Nanobody design against an AraC family regulator from Prevotella corporis

Target, an AraC family transcriptional regulator from Prevotella corporis (possibly a single domain of it): MHTVKEYANHLNVSVKTLTNSVGASSCSTPLKIINDKSILEAKRQLCYTDLKIKEIAFRLGFDEPSYFLKFFKRQTGILPAEFRVL

Starting binder, a 125-residue nanobody: QVQLVESGGGSVQAGGSLRLSCAASGQDLELYFFGWFRQAPGKEREGVAALGWSGSRTYYADSVKGRFTVSLDNAKNTVYLQMNSLKPEDTALYYCAAFEPSRRGFLSEGNVAYWGQGTQVTVSA

Here is the predicted structure of the unmutated complex.
Amino acid sequence: MHTVKEYANHLNVSVKTLTNSVGASSCSTPLKIINDKSILEAKRQLCYTDLKIKEIAFRLGFDEPSYFLKFFKRQTGILPAEFRVL
Amino acid sequence: QVQLVESGGGSVQAGGSLRLSCAASGQDLELYFFGWFRQAPGKEREGVAALGWSGSRTYYADSVKGRFTVSLDNAKNTVYLQMNSLKPEDTALYYCAAFEPSRRGFLSEGNVAYWGQGTQVTVSA
């Protein structure tokens, strides 16, 4: 499950509303915490498994590979396949 | 599904140049690396060159380093192999391939998800 949209949808709120209601504090926002954990797990699976990238996306909760690709590139600056070979 | 269509093969004298093209189409092209394999008569198919969708991660077989250049035009979804200083040993059927790299090996047939039909390159002495 991709964490941010599923978390917001489960609570019947938008991602924007969830981010605003927590606010910016000296700690990371809930959205940033969820994204950081998802990125760390994506990096772990890319580096330490032979799973296909579509399978990694599915395991992380993305229903479509394209959402995972956009998320990963937004968070890291590179595509998952390129990250795997660093 | 990804479809790959090669073009640009032909005959050339040693020392000459050719440019191969591979038009890619389908879904989620960004999942893959794209590259070129070749198979000479009686030989196993071998990896030649590859790059990631962004063009920033390139790989070359030792036998072609300095002579061949792989590139990608994202606007045209087209992969190119510029082959310079061609030798008779470069004579082969050249295949475009889309593959997911793995921890075990990069230019390996085992990682290829989709193949093109192949284009012949013949280099005469």

The site is largely helical. The binder's CDR1 lies against target I53, K54, P65, L69 and L79 and reaches A81, E82 and V85. CDR2 gathers around target E82 and V85, and CDR3 extends to the target stretch from Y48 to I53. Numbering runs sequentially along each chain and follows no antibody scheme.

All structures and outcomes here are model predictions, and none comes from an experiment. Mutations are always in the binder, and each trial is made on and compared with the working design, the best so far.

Trial 1 is R103G/R104G/A113D, in CDR3. Both arginines form salt bridges with target D50, and R103 also packs on target Y48 and T49 and hydrogen-bonds to the T49 backbone. A113 has no steady contact. The variant scores about level with the starting design, which is retained. The glycines make no lasting contacts, but D113 pairs with target K52, so one new salt bridge may offset the losses, or the arginines may contribute little.

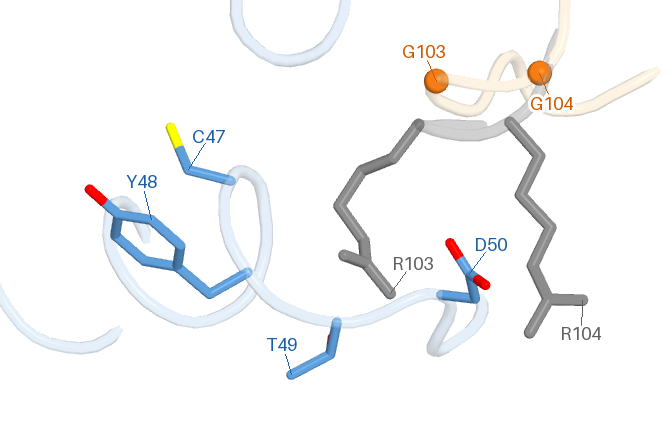
R103G/R104G beside target C47, Y48, T49 and D50, with old side chains gray, new ones orange and target residues blue. Throughout, dashed lines are the polar contacts of just the one model drawn; the description keeps to bonds found in a majority of the models.

Trial 2, F99A/R103G/R104G, removes the same two partners of target D50 along with F99, a CDR3 residue with no steady target contact. Predicted binding is far worse, and the model cannot place the binder with confidence. F99 may support the loop from within, or D113 may have been compensating in trial 1; the comparison cannot separate these explanations.

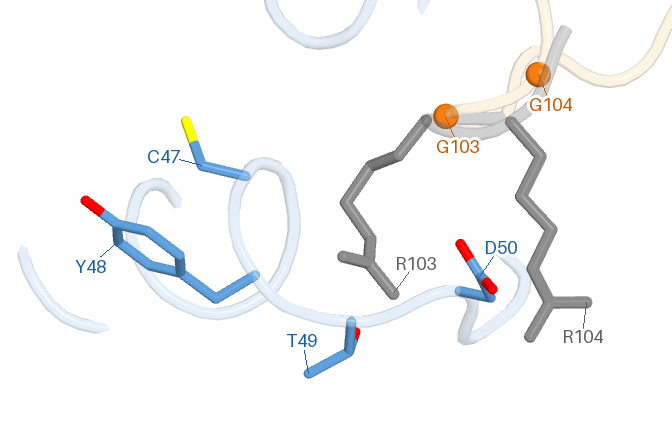
R103G/R104G with target C47, Y48, T49 and D50.

Trial 3 is D28N/P101A/F106L. D28 in CDR1 grazes target K54, P65 and S66, while in CDR3 P101 rests on target A81 and V85 and F106 on V85. The modelled interface improves, and this becomes the working design. A101 packs on target A81 and R84 and makes a backbone hydrogen bond to R84. Alanine has the amide hydrogen that proline lacks and allows the backbone more freedom, which may help, although no mutation is tested alone. L106 keeps the V85 contact, N28 stays peripheral, and binder E100 loses its hydrogen bond to the target I53 backbone.

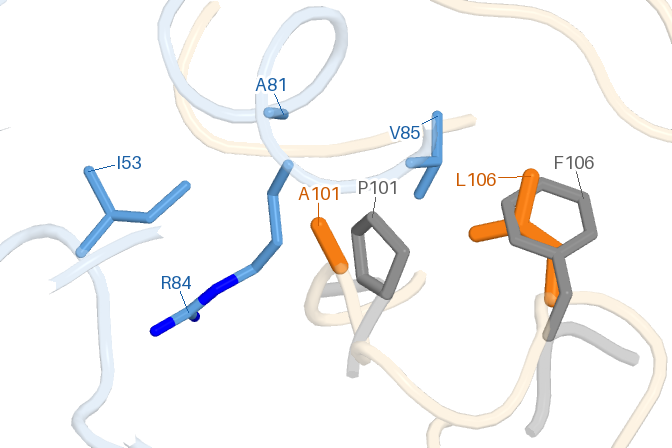
P101A/F106L with target I53, A81, R84 and V85.

Trial 4 makes G52N/S54A/R57Y in CDR2. G52 just reaches target E82, S54 hydrogen-bonds to E82 through both backbone and side chain, and R57 lies on target E82 and L86. This combination is expected to reduce affinity greatly and is set aside. No reliable pose emerges. Alanine lacks the hydroxyl that suits a carboxylate, and asparagine may crowd the space a glycine left open.

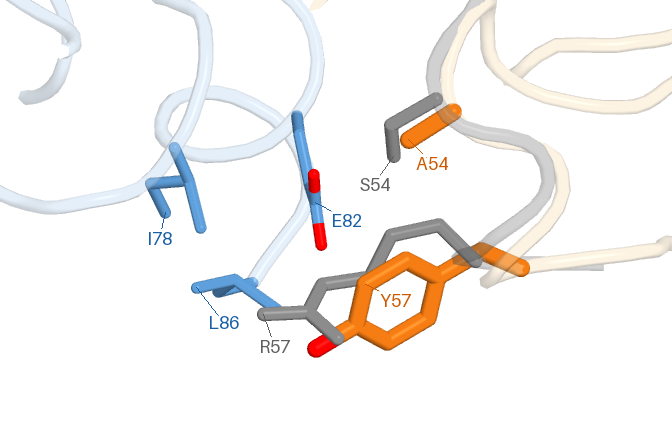
R57Y/S54A with target I78, E82 and L86.

Trial 5 is L31N alone. This CDR1 leucine sits against target I53, P65 and L69. The variant scores far below the working design and has no well-defined pose. Asparagine is close to leucine in size, so the likely cost is putting a polar amide on a hydrophobic patch that offers it few hydrogen-bond partners.

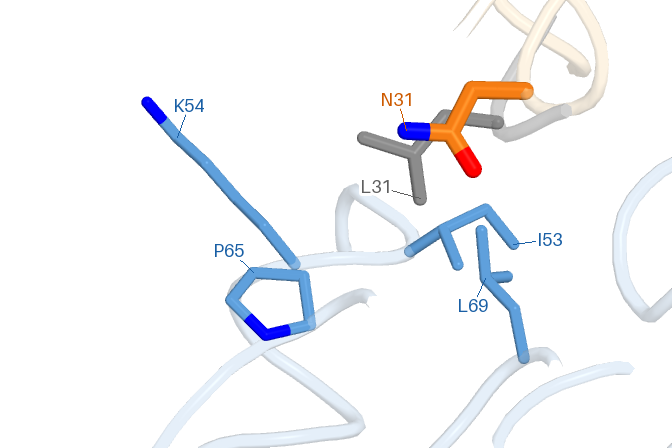
L31N with target I53, K54, P65 and L69.

Trial 6 combines S54R/Y59L/R103S. S54 bonds to target E82, Y59 in CDR2 brushes target V85, and R103 spans target C47 to T49 while pairing with D50. The modelled interface deteriorates sharply, leaving the binder's position uncertain. Arginine complements E82 in charge but may be too long for the serine's place, and the shortening of R103 could also contribute.

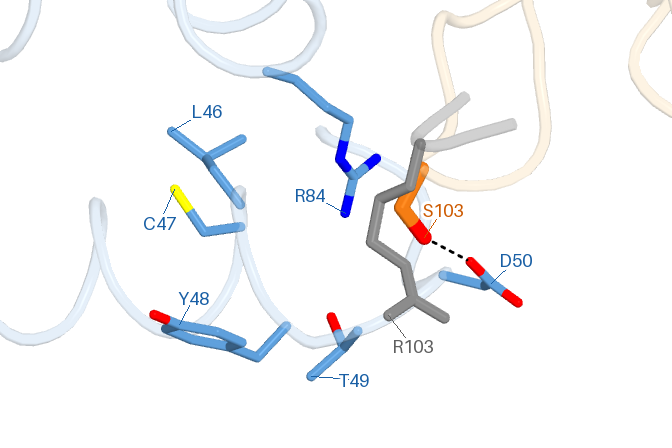
R103S with target C47, Y48, T49, D50 and R84.

In trial 7, F33Q/S102L/R103P, the CDR1 residue F33 covers target A81, E82 and V85, S102 lightly touches target R84 and V85, and R103 holds the C47 to D50 stretch. The variant is predicted to bind much worse, with no dependable pose. Glutamine gives up a flat nonpolar face, and proline may distort CDR3.

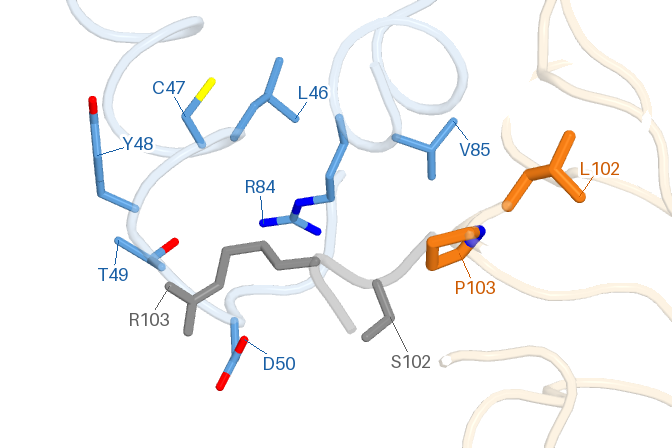
R103P/S102L laid onto the earlier design's pose, with target C47, Y48, T49, D50, R84 and V85.

Trial 8 makes the single mutation F33W, enlarging the ring that lies on target A81, E82 and V85. It scores far below the working design. Tryptophan keeps all three contacts and even adds a hydrogen bond to the target A81 backbone, but binder R57 no longer packs on E82. The larger ring may disturb its neighbours, and an extra hydrogen bond does not ensure a better prediction.

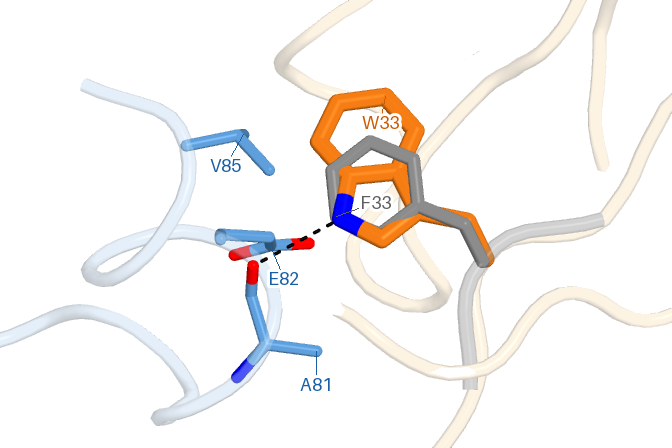
F33W with target A81, E82 and V85.

Trial 9 is Y59F/E100D/A101S. Y59 skims target V85, E100 in CDR3 packs on target K52, and A101 contacts target A81 and R84. Predicted binding is worse, so the working design stands. F59 now packs on V85 and D100 gains a salt bridge with K52, but S101 is only in glancing contact with R84. Losing the alanine's packing and backbone hydrogen bond may outweigh both gains.

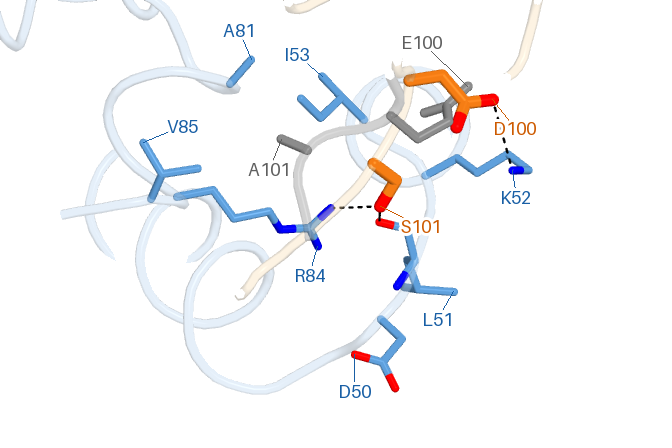
A101S/E100D with target K52, I53, A81, R84 and V85.

Trial 10, E30Y/S54N/R103H, alters all three CDRs. E30 lies along target L69 and L79, S54 bonds to target E82, and R103 engages target C47 to D50. A large drop in affinity is expected, and the model settles on no clear pose. Asparagine may not reproduce the serine's bonding geometry, and histidine is shorter than arginine and mostly uncharged, but the cause is unresolved.

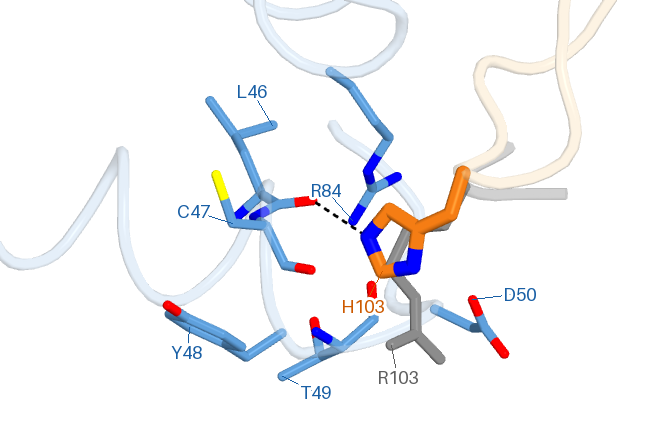
R103H with target C47, Y48, T49, D50 and R84.

Trial 11 is N28D/A101P/R103G, which restores two starting residues. N28 grazes target P65, S66 and L69, A101 bonds to target R84, and R103 covers target C47 to D50. The modelled interface deteriorates. D28 remains marginal, P101 returns to target A81 and V85 without the R84 bond, and G103 only brushes D50 and R84. As in trial 9, the decline accompanies a change to A101, though the missing arginine may share responsibility.

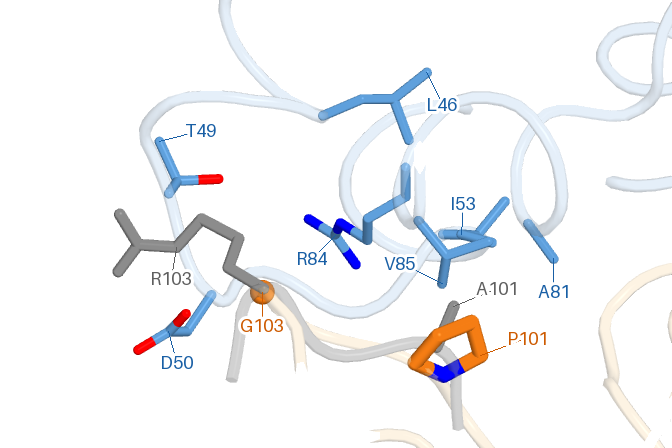
R103G/A101P with target T49, D50, A81, R84 and V85.

Trial 12 makes N28R/R57K/A101G. N28 is at the rim near target P65, R57 rests on target E82 and L86, and A101 on target A81 and R84. The variant falls far below the working design and cannot be positioned reliably. Glycine removes a packing methyl group and loosens the loop, while R28 might be repelled by nearby target K54.

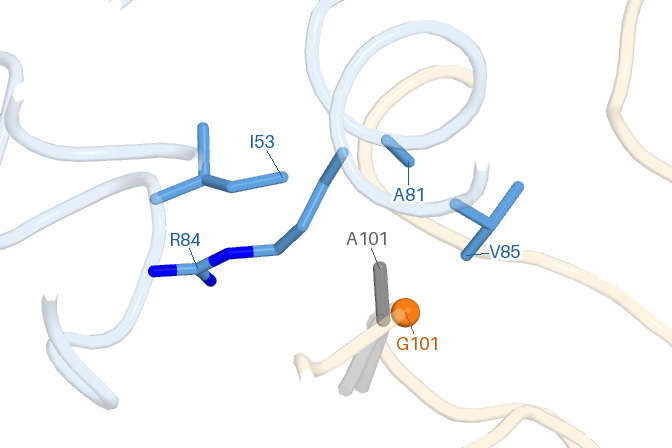
A101G with target I53, A81, R84 and V85.

Trial 13 is G105R, at a CDR3 position with no steady target contact. The variant is predicted to bind better and becomes the working design. R105 makes no steady contact either. Elsewhere, binder R57 gains packing on target V85, and R103 loses its hydrogen bond to the target T49 backbone. The contacts do not explain the gain; replacing glycine might stiffen the loop.

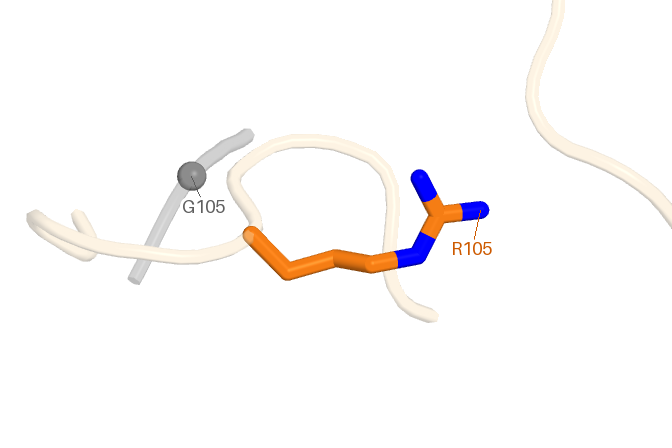
G105R, with no target residue close enough to be drawn.

Trial 14 is N28W/L31F/R57H. N28 lightly touches target P65, S66 and L69, L31 fits against target I53, K54, P65 and L69, and R57 covers target E82, V85 and L86. These mutations are expected to reduce affinity substantially. W28 packs on target K54, P65 and S66, F31 keeps the leucine's partners, and H57 retains only E82, while binder R103 gains a bond to the target R84 backbone. The contacts give no clear cause, but two bulky rings may fit poorly around P65.

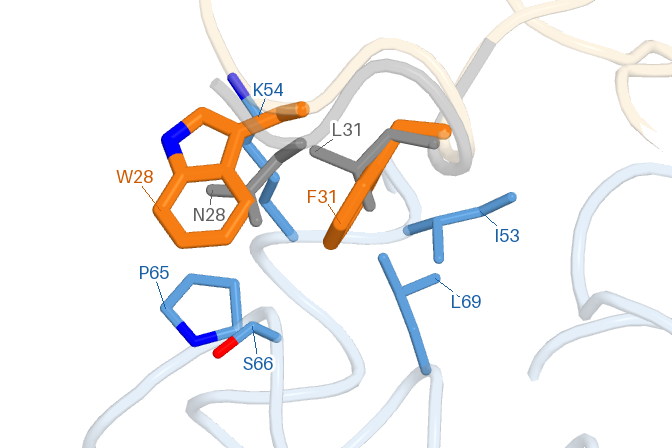
L31F/N28W with target I53, K54, P65, S66 and L69.

Trial 15, F33P, replaces only the ring over target A81, E82 and V85. Predicted binding worsens greatly, and no trustworthy pose remains. Proline covers less surface and constrains the backbone. Taken with F33W, this suggests that the position needs a close match in shape.

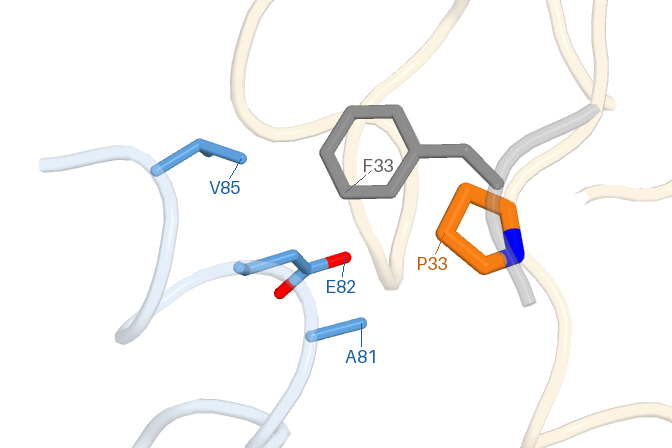
F33P laid onto the earlier design's pose, with target A81, E82 and V85.

Trial 16 combines E30D/L31F/E100F. E30 packs on target L69 and L79, L31 on the patch around target I53 and P65, and E100 on target K52. The modelled interface deteriorates severely, and the pose is uncertain. Aspartate shortens the reach to the leucines, and F100 removes a negative charge beside a lysine. L31F again appears in a much poorer variant, though never alone.

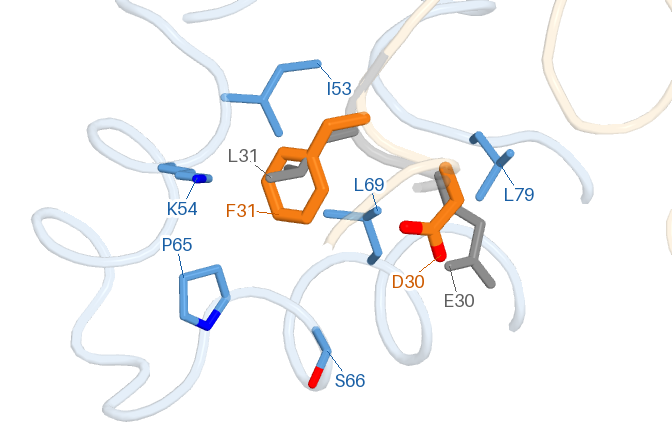
L31F/E30D with target I53, K54, P65, L69 and L79.

Trial 17 makes G52S/S54P/Y59H. G52 is just within reach of target E82, S54 bonds to it, and Y59 packs on target V85. The variant scores below the working design. P54 loses the E82 bonds, but binder S52 and S56 now hydrogen-bond to that carboxylate, which may explain why the decline is milder than in the other trials changing S54. H59 only skims V85, and binder E30, L31 and W53 lose packing on target L69, K54 and L79, respectively.

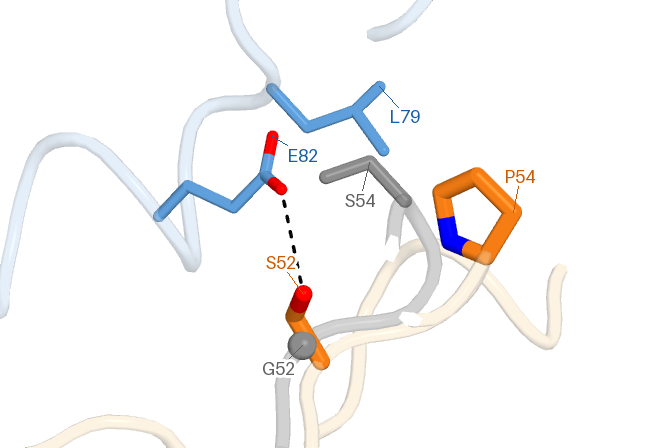
S54P/G52S with target L79 and E82.

Trial 18 is F33Y/W53K/A101W. F33 lies on target A81, E82 and V85, W53 in CDR2 packs on target L79 and bonds to E82 through its backbone, and A101 sits against target A81 and R84. Binding is predicted to be far worse, and the model finds no convincing placement. Tryptophan probably overfills the alanine's space, although the added hydroxyl at 33 and the lost ring at 53 may also matter.

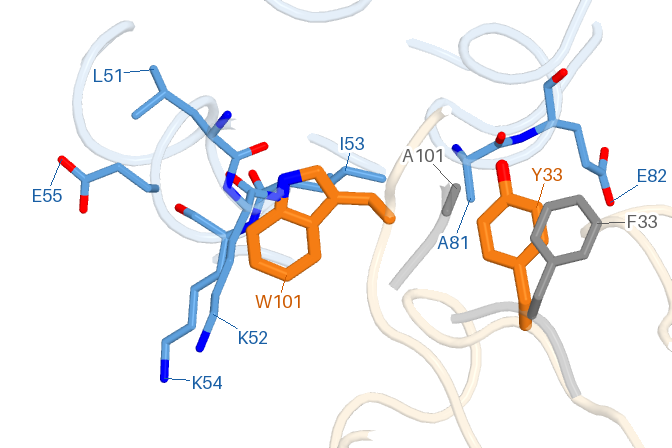
A101W/F33Y laid onto the earlier design's pose, with target K52, I53, A81 and E82.

Trial 19 is F34M/R57S/F99L. Neither F34 in CDR1 nor F99 has a steady target contact, while R57 packs on target E82, V85 and L86. The combination is expected to enhance affinity and becomes the working design. M34 and L99 remain out of contact, and S57 keeps only E82. Binder N28 now packs on target P65, A101 regains a backbone bond to target R84 that had lapsed, and R103 bonds to the R84 backbone, while E30 and W53 lose packing on target L69 and L79, respectively. Repacking within the binder may reseat the loops, but no single mutation can be credited.

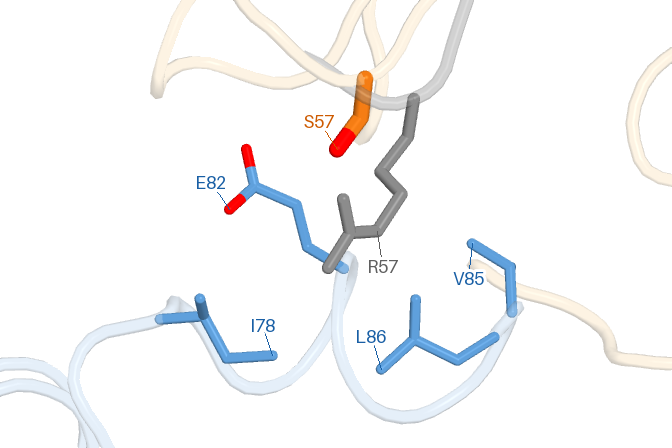
R57S with target I78, E82, V85 and L86.

The best design overall comes from trial 19 and carries D28N/F34M/R57S/F99L/P101A/G105R/F106L. It scores far above the starting design, and its interface is modelled with confidence.

Final sequence: QVQLVESGGGSVQAGGSLRLSCAASGQNLELYFMGWFRQAPGKEREGVAALGWSGSSTYYADSVKGRFTVSLDNAKNTVYLQMNSLKPEDTALYYCAALEASRRRLLSEGNVAYWGQGTQVTVSA

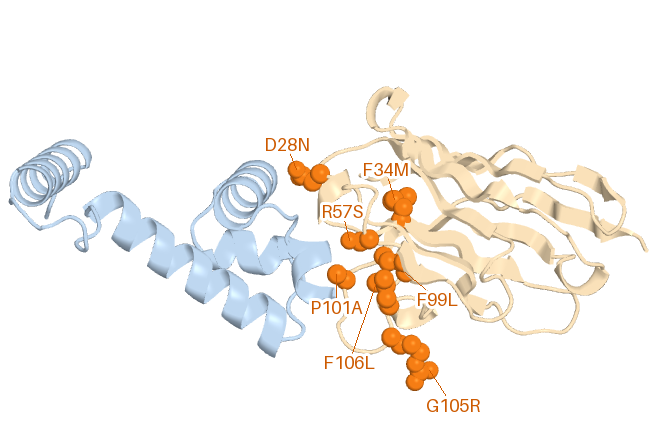
The whole final complex, with the target pale blue, the binder pale orange and side chains that differ from the start as orange spheres.

For this target, the predictions favor closely fitted nonpolar side chains in CDR1: leucine at binder position 31 against target I53, K54, P65 and L69, and phenylalanine at 33 over target A81, E82 and V85. Single mutations argue directly against asparagine at 31 and tryptophan or proline at 33. Combined mutations give less certain support for serine at 54, whose hydroxyl and backbone bond to target E82, and for alanine at 101, small enough to pack on target A81 and bond to R84. Bulky replacements at these two positions, or proline, appear only in poorer variants.

Around that core, the best modelled interface keeps binder E30 on target L79, Y59 on V85, E100 on K52, R103 on C47 and R84, and R104 paired with D50, although the arginines can be traded away in at least one combination. Position 57 does not require a long cation. The predictions also favor arginine over glycine at 105 and reward some changes that add no direct contact, whereas extra bulk or a new polar bond is no reason by itself to expect tighter binding.